The binder, an antibody Fv, covers a surface of Ornithinimicrobium muconolactone Delta-isomerase formed mainly by one helix and the loops beside it. Leucines, a proline and a tryptophan give this surface a nonpolar patch, while several acidic side chains and an arginine supply its charges.

Target sequence: MLYMVRMQVNLPPDLDPDLRERLVAAEKEYSQGLQREGKIAGIWRVSGQFANYCLFDVADHEELHACVSGLPMFGWISTQVEALSRHPNAIG

Starting binder: VH: EVTLKESGPALVKPTQTLTLTCTFSGFPLNELAEAIGWIRQPPGKALEWLANIESNDKKHYNPSLKNRLTISKDTSKNQVVLTMTNMDPVDTATYYCARIFFFYVDVWGQGTMVTVSS VL: DIQMTQSPSSLSASVGDRVTITCLASEDIHKFLAWYQQKPGKAPKLLIYAAAQLQSGVPSRFSGSGSGTDYTLTISSLQPEDFATYYCQQYYKQSTTFGGGTKVEIK

Structure prediction before any mutation:
Amino acid sequence: MLYMVRMQVNLPPDLDPDLRERLVAAEKEYSQGLQREGKIAGIWRVSGQFANYCLFDVADHEELHACVSGLPMFGWISTQVEALSRHPNAIG
Amino acid sequence: EVTLKESGPALVKPTQTLTLTCTFSGFPLNELAEAIGWIRQPPGKALEWLANIESNDKKHYNPSLKNRLTISKDTSKNQVVLTMTNMDPVDTATYYCARIFFFYVDVWGQGTMVTVSS
Amino acid sequence: DIQMTQSPSSLSASVGDRVTITCLASEDIHKFLAWYQQKPGKAPKLLIYAAAQLQSGVPSRFSGSGSGTDYTLTISSLQPEDFATYYCQQYYKQSTTFGGGTKVEIK
């Protein structure tokens, strides 16, 4: 099942730079792990914002929640989720 | 399995230097998110952070104690060493070695009790 | 340094009770808060990080909440193995600090 998730990052601007660097590194490793497992089919920067669109390909909304809630930054991200169906006009 | 084991003297006289060694296993200490640190707990009192050493050899010290503390590592021996100078009876505590993920502790050693008395 | 104030300092409760422990920070710590459980003679054990994220292997009866300066650890149904001292820790600043602890006793 496909889910498009918009994620807005809300880290405090005065966060300790060492903590920020370690948190960003952990988030990168986690999200790249999900991509290697095929659970993230695509990830894009919202141009000009600390936000992304992330396309999940998972079994259901329970697995989606497990993946999203497992993000190291989960406590500091706002999410919007849209479930997607196949479009009959898709070429392939 | 991740383990940490503290070693060092149980008794130290005032003014002496304390040297504690943490021997770790089950992880290589090579990821940016990982550090090894030291935390102490006086009997019946709160936990106090002392120092961290990161995989890239970056070091952080508790500002109130930084002139007394030195932390170093030897990853070929899986060891982290803490040195604390000019020990005083108020420094009597259990000293824990800790694996730090970000800045919180995910694995604690068993701790070693250090008593400072004449 | 950021001061962490825990309350109560101790409490007694019966098996099955809902228990709530509070941690107040002297300034906004932006959910950079961990909770630890310590049993007598043993090292602390991580329960919760990032104010509300449950550590792997920790029972689901433990939960965390809060934002800003006010944070709460909740045990939804107290079990005999939950009698311990609980500590909060802020890690928003490099000079990390711990609360004074809350001793939970089973009636």

All structures here are computed models of the binder on its target, and the binding outcomes are predictions drawn from them, not measurements. Residues are numbered sequentially along each chain, without an antibody numbering scheme. Binder residues are marked heavy-chain or light-chain. Each step applies one or more swaps to the running best, which at first is the starting binder.

## Step 1: light-chain H30Y

Light-chain His30, in CDR-L1, rests against target Pro12 and forms a backbone hydrogen bond with target Trp76. If H30Y is made, the binder is predicted to bind the target about equally well.

The tyrosine keeps both contacts, although elsewhere heavy-chain Ala33 loses its backbone hydrogen bond to target Arg22. One ring probably serves much like the other against the proline. The swap is not carried forward.

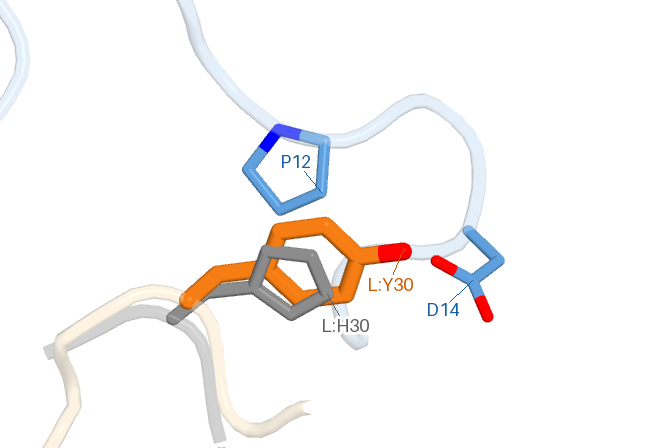
Light-chain H30Y beside target Pro12 and Asp14, with the old side chain in gray, the new one in orange and target residues in blue. In every panel, a dashed line is a polar contact in that particular model; the text follows the consensus of the predictions, so the two can differ.

## Step 2: heavy-chain A33D and light-chain F32I

Heavy-chain Ala33, in CDR-H1, has a backbone hydrogen bond to target Arg22, and light-chain Phe32, in CDR-L1, sits among target Pro12, Leu15, Leu19 and Trp76. Judged against the running best, A33D with F32I confers greatly diminished predicted binding.

The variant cannot be placed reliably on the target, so its contacts are unknown. Isoleucine may cover the nonpolar patch poorly, or aspartate may be costly to bury, but this step cannot separate the effects. Neither swap is kept.

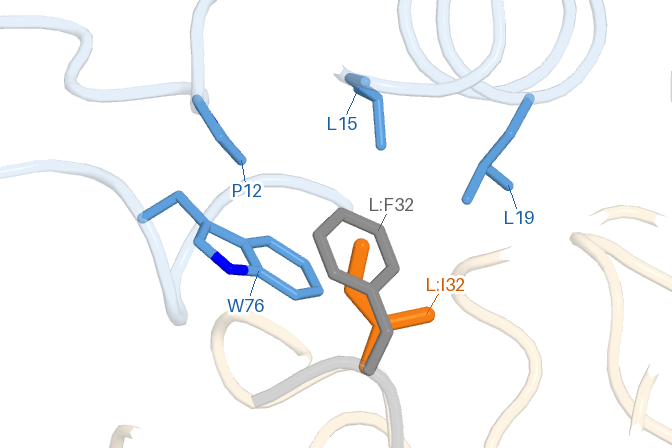
Light-chain F32I, with the variant laid onto the earlier design's pose, near target Pro12, Leu15, Leu19 and Trp76.

## Step 3: light-chain F32W

This swap enlarges the light-chain Phe32 ring that meets target Pro12, Leu15, Leu19 and Trp76. The prediction is that F32W may render the binder far less potent at binding the target than the running best.

No dependable model of the complex emerges. Tryptophan is still aromatic, so the likely difficulty is fitting its larger ring system into the space available. Phenylalanine stays.

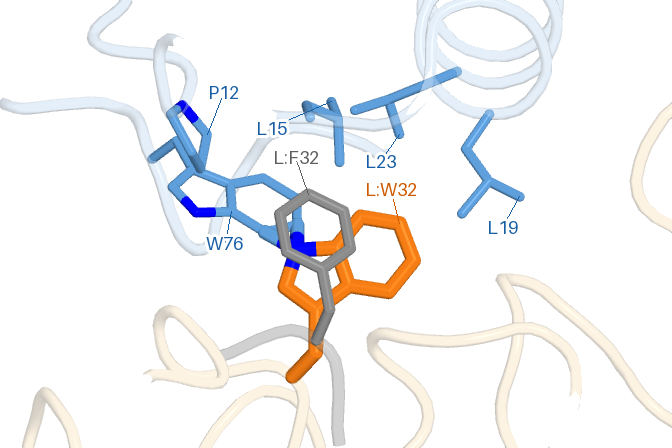
Light-chain F32W among target Pro12, Leu15, Leu19, Leu23 and Trp76.

## Step 4: light-chain K31V

Light-chain Lys31, in CDR-L1, lies against target Trp76. The sequence containing K31V is predicted to bind the target more loosely than the running best.

Its position on the target is too uncertain to assign contacts. The long, flexible lysine side chain can stretch along an indole ring, and short, branched valine may lack that reach. The swap is dropped.

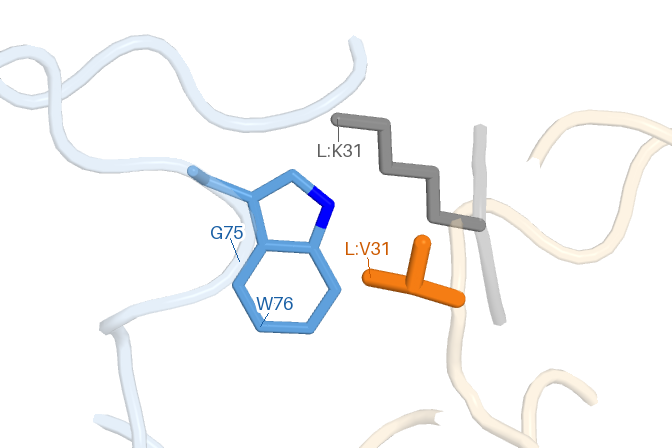
Light-chain K31V next to target Gly75 and Trp76.

## Step 5: light-chain F32V

Here valine replaces light-chain Phe32 at its contact with target Pro12, Leu15, Leu19 and Trp76. Against the running best, the F32V variant loses heavily on predicted affinity.

The modelling does not settle on a bound arrangement. Valine is nonpolar but probably too small to span a patch assembled from the target's helix and loops. The running best is unchanged.

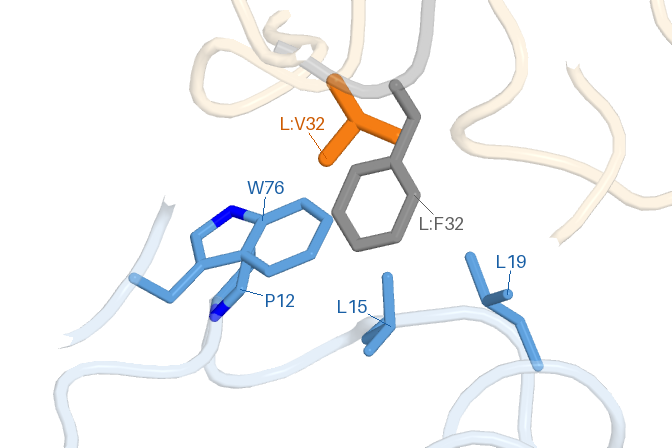
Light-chain F32V facing target Pro12, Leu15, Leu19 and Trp76.

## Step 6: heavy-chain I100V and light-chain F32L

Heavy-chain Ile100, in CDR-H3, only grazes target Arg22, whereas light-chain Phe32 covers target Pro12, Leu15, Leu19 and Trp76. After I100V and F32L, the modelled interface is plausibly much less stable than that of the running best.

No trustworthy contacts can be read from this variant. Loss of the flat ring is a reasonable suspect, given the other swaps at that position, but neither change is tested alone. Both are discarded.

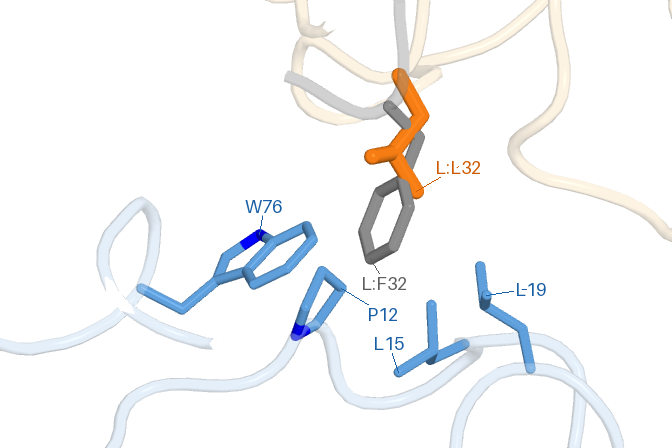
Light-chain F32L with target Pro12, Leu15, Leu19 and Trp76.

## Step 7: light-chain A50V

Light-chain Ala50, in CDR-L2, touches target Trp76. If A50V is made, the binder is expected to bind about as well as the running best.

Valine still meets the tryptophan, and light-chain Lys93 gains a salt bridge to target Asp14. However, light-chain Lys31 leaves target Trp76 and heavy-chain Leu32 leaves target Glu21. These changes may roughly cancel, and alanine is retained.

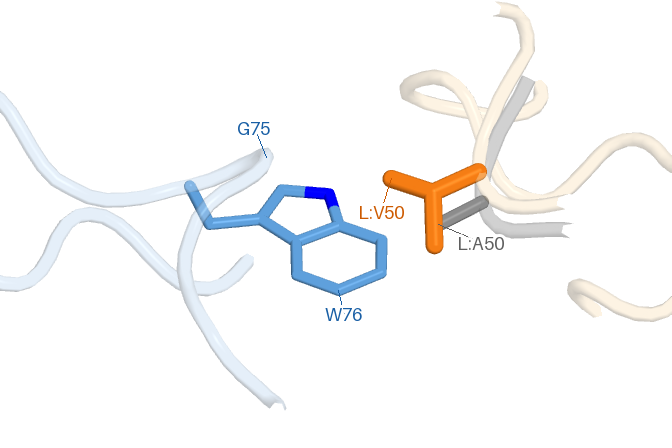
Light-chain A50V beside target Gly75 and Trp76.

## Step 8: heavy-chain A33L

This swap adds bulk at heavy-chain Ala33, which shares a backbone hydrogen bond with target Arg22. Judged against the running best, A33L confers sharply diminished binding in the prediction.

The bound geometry is unresolved. A larger side chain adds nothing to a backbone hydrogen bond, and leucine may crowd CDR-H1 away from the target helix. The swap is not kept.

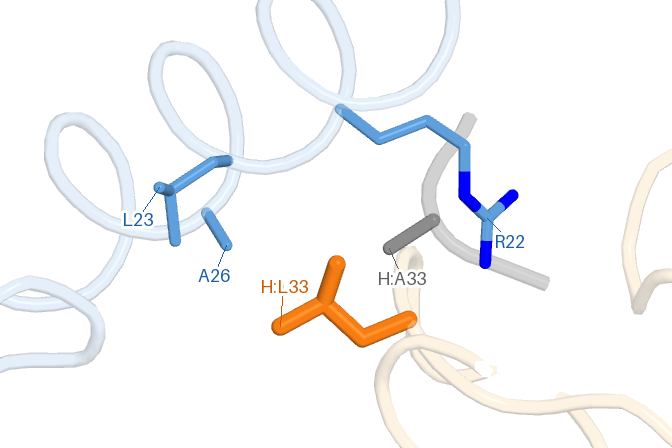
Heavy-chain A33L near target Arg22, Leu23 and Ala26.

## Step 9: light-chain A50M

Methionine now replaces light-chain Ala50, next to target Trp76. As modelled, A50M may render the binder much less potent at binding the target than the running best.

The model offers no reliable placement. Since valine is tolerated here, the space beside the tryptophan seems to accept modest extra bulk but not a long side chain. The starting binder remains the running best.

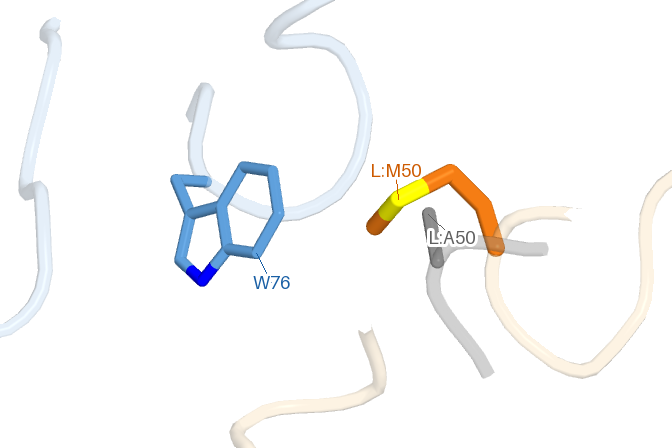
Light-chain A50M beside target Trp76.

## Step 10: heavy-chain F103Y

Heavy-chain Phe103, in CDR-H3, lies against target Asp18, Leu19 and Arg22. The sequence containing F103Y is predicted to bind the target far more tightly than the running best.

The tyrosine stays against target Leu19 and Arg22 and now touches and hydrogen-bonds to target Asp16. Elsewhere, heavy-chain Leu32 loses contact with target Glu21. The gain probably comes from offering a hydroxyl to the acidic edge of the site while keeping the ring's nonpolar contact. This variant becomes the running best.

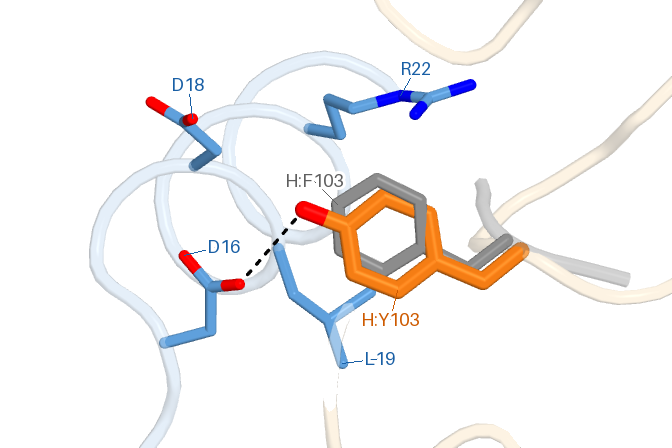
Heavy-chain F103Y among target Asp16, Asp18, Leu19 and Arg22.

## Step 11: heavy-chain E54F

Heavy-chain Glu54, in CDR-H2, leans on target Arg22 and forms a salt bridge with it. Against the running best, the E54F variant wins on predicted affinity.

Phenylalanine keeps contact with the arginine without the salt bridge. Heavy-chain Leu32 regains target Glu21, while heavy-chain Ala33 loses its backbone hydrogen bond to target Arg22. An aromatic face can pair well with arginine, and removing an acid that lies near target Asp18 in the starting model may also help. The swap is carried forward.

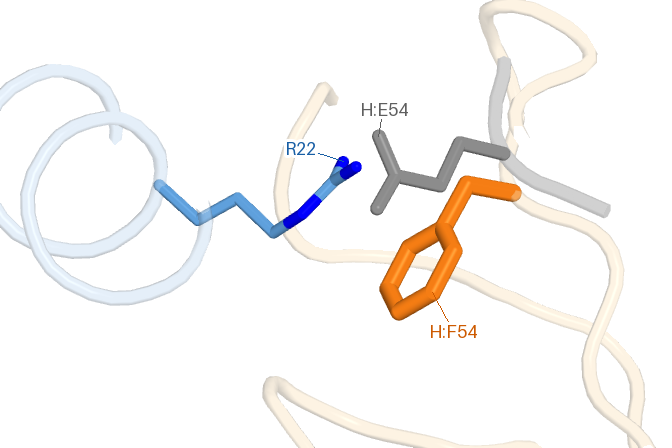
Heavy-chain E54F next to target Arg22.

## Step 12: heavy-chain H60R and light-chain H30M

Heavy-chain His60, in CDR-H2, makes only marginal contact with target Asp18. Light-chain His30 meets target Pro12 and has a backbone hydrogen bond to target Trp76. After H60R and H30M, the computed interface is plausibly far less stable than that of the running best.

The arginine forms a salt bridge with target Asp18, and the methionine preserves the contacts of the histidine it replaces. These contacts do not explain the loss, and neither swap can be singled out. Both are dropped.

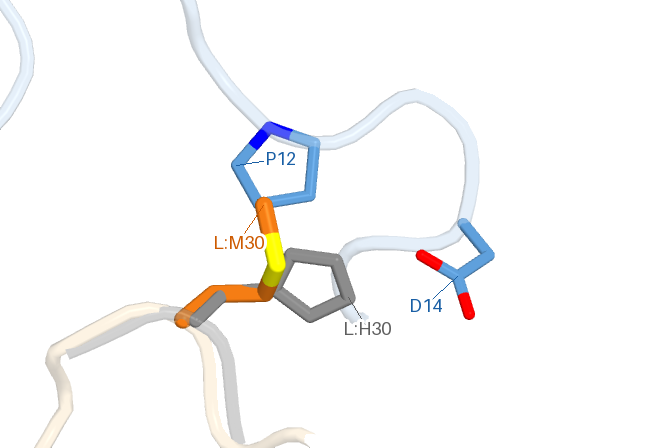
Light-chain H30M near target Pro12 and Asp14.

## Step 13: heavy-chain K58N

Heavy-chain Lys58, in CDR-H2, lies against target Asp18 in a salt bridge. If K58N is made, the binder is predicted to bind worse than the running best.

Asparagine still reaches the aspartate, but through a hydrogen bond. A neutral amide probably complements this acidic region less well than a positive charge does at this position. Lysine stays.

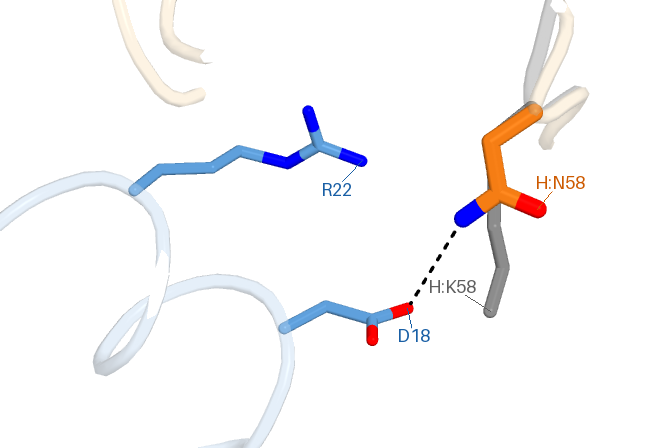
Heavy-chain K58N with target Asp18 and Arg22.

## Step 14: heavy-chain E31K and L32F

In CDR-H1, heavy-chain Glu31 has no persistent contact with the target. Heavy-chain Leu32 touches target Glu21, Arg22 and Ala25 and makes a backbone hydrogen bond with the arginine. Judged against the running best, E31K with L32F confers improved predicted binding.

The lysine forms a salt bridge with target Glu29, and the phenylalanine keeps the leucine's contacts. New hydrogen bonds join heavy-chain Asn56 to target Arg22 and heavy-chain Tyr103 to target Asp18, while heavy-chain Lys58 no longer lies against that aspartate. Better charge matching, broader coverage of the helix or both could be responsible. The swaps are carried forward together.

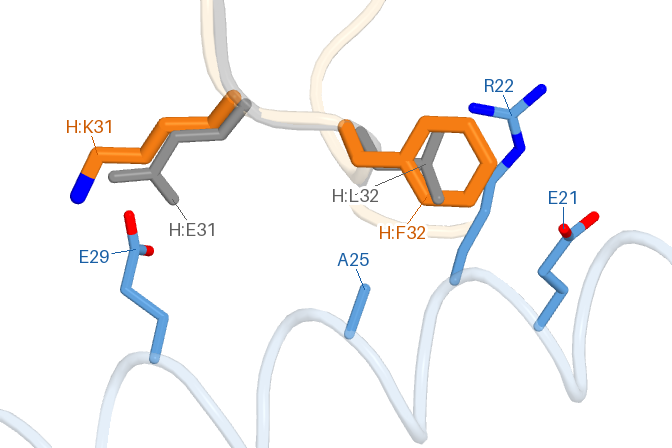
Heavy-chain E31K and L32F along target Glu21, Arg22, Ala25 and Glu29.

## Step 15: heavy-chain F102L

Heavy-chain Phe102, in CDR-H3, covers target Leu19, Arg22, Leu23 and Ala26. By prediction, F102L may render the binder more potent at binding the target than the running best.

Leucine keeps these contacts except for target Ala26, which heavy-chain Phe101 takes over, and heavy-chain Ala33 now rests against target Arg22. The smaller side chain may let its neighbours settle closer to the helix. The swap is kept.

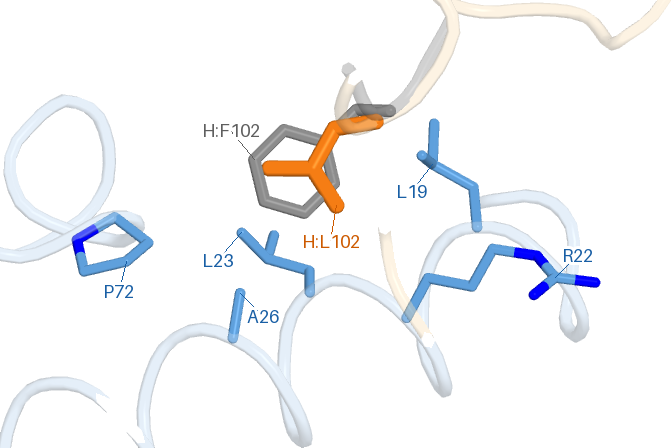
Heavy-chain F102L among target Leu19, Arg22, Leu23, Ala26 and Pro72.

## Step 16: light-chain F32I

In the running best, light-chain Phe32 contacts target Pro12, Leu15, Leu19, Leu23 and Trp76. The sequence containing F32I is predicted to bind the target more loosely.

Isoleucine reaches only target Leu19 and Trp76, and light-chain Lys31 and Ala50 both lose the tryptophan. This suggests that the phenyl ring both spans the patch and helps position its neighbours. The swap is not kept.

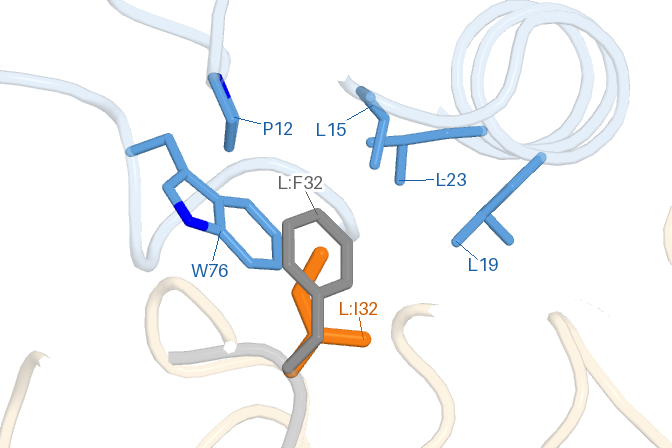
Light-chain F32I facing target Pro12, Leu15, Leu19, Leu23 and Trp76.

## The resulting design

The best design overall is that of step 15, which carries heavy-chain E31K, L32F, E54F, F102L and F103Y with an unchanged light chain. It is predicted to bind far better than the starting binder, and its interface is modelled with confidence.

Final sequence: VH: EVTLKESGPALVKPTQTLTLTCTFSGFPLNKFAEAIGWIRQPPGKALEWLANIFSNDKKHYNPSLKNRLTISKDTSKNQVVLTMTNMDPVDTATYYCARIFLYYVDVWGQGTMVTVSS VL: DIQMTQSPSSLSASVGDRVTITCLASEDIHKFLAWYQQKPGKAPKLLIYAAAQLQSGVPSRFSGSGSGTDYTLTISSLQPEDFATYYCQQYYKQSTTFGGGTKVEIK

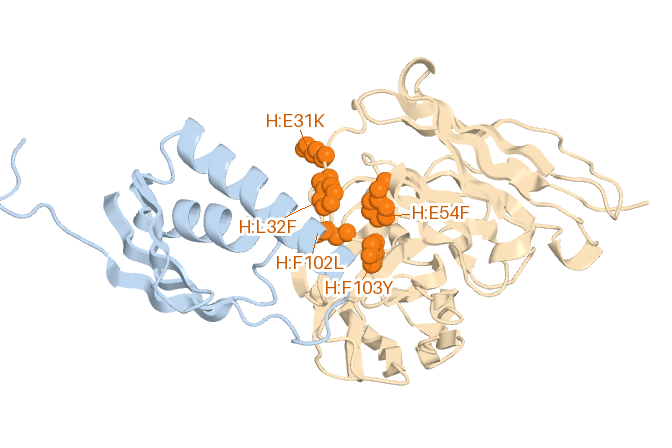
The whole final complex, with the target in pale blue, the binder in pale orange and the side chains that differ from the start as orange spheres.

## What the predictions favor

Over the target's nonpolar patch, the predictions favor phenylalanine at light-chain position 32, since every variant with tryptophan or an aliphatic residue there fares worse. Beside target Trp76, they favor lysine over valine at light-chain position 31 and a small residue, alanine or valine, at position 50. Histidine and tyrosine serve similarly at light-chain position 30. Light-chain Tyr92 and Gln94, which are not varied, hydrogen-bond to target Asp14 and Asp16, respectively.

Along the helix, the largest predicted gain comes from tyrosine at heavy-chain position 103, which in the final model rests on target Leu19 and hydrogen-bonds to target Asp16 and Asp18. Around target Arg22, the predictions favor largely nonpolar heavy-chain residues: an aromatic ring at position 54, leucine at 102 and a small alanine at 33. Heavy-chain Lys31 and Phe32 are favored as a pair, with the lysine near target Glu29. Lysine is also preferred to asparagine at heavy-chain position 58, although it is not among the final model's contacts.

The changes to avoid are replacing light-chain Phe32, placing long side chains at heavy-chain position 33 or light-chain position 50, and combining heavy-chain H60R with light-chain H30M. A salt bridge alone is a poor guide on this surface, since one variant loses a bridge and improves in predicted binding, while another gains one and falls far behind.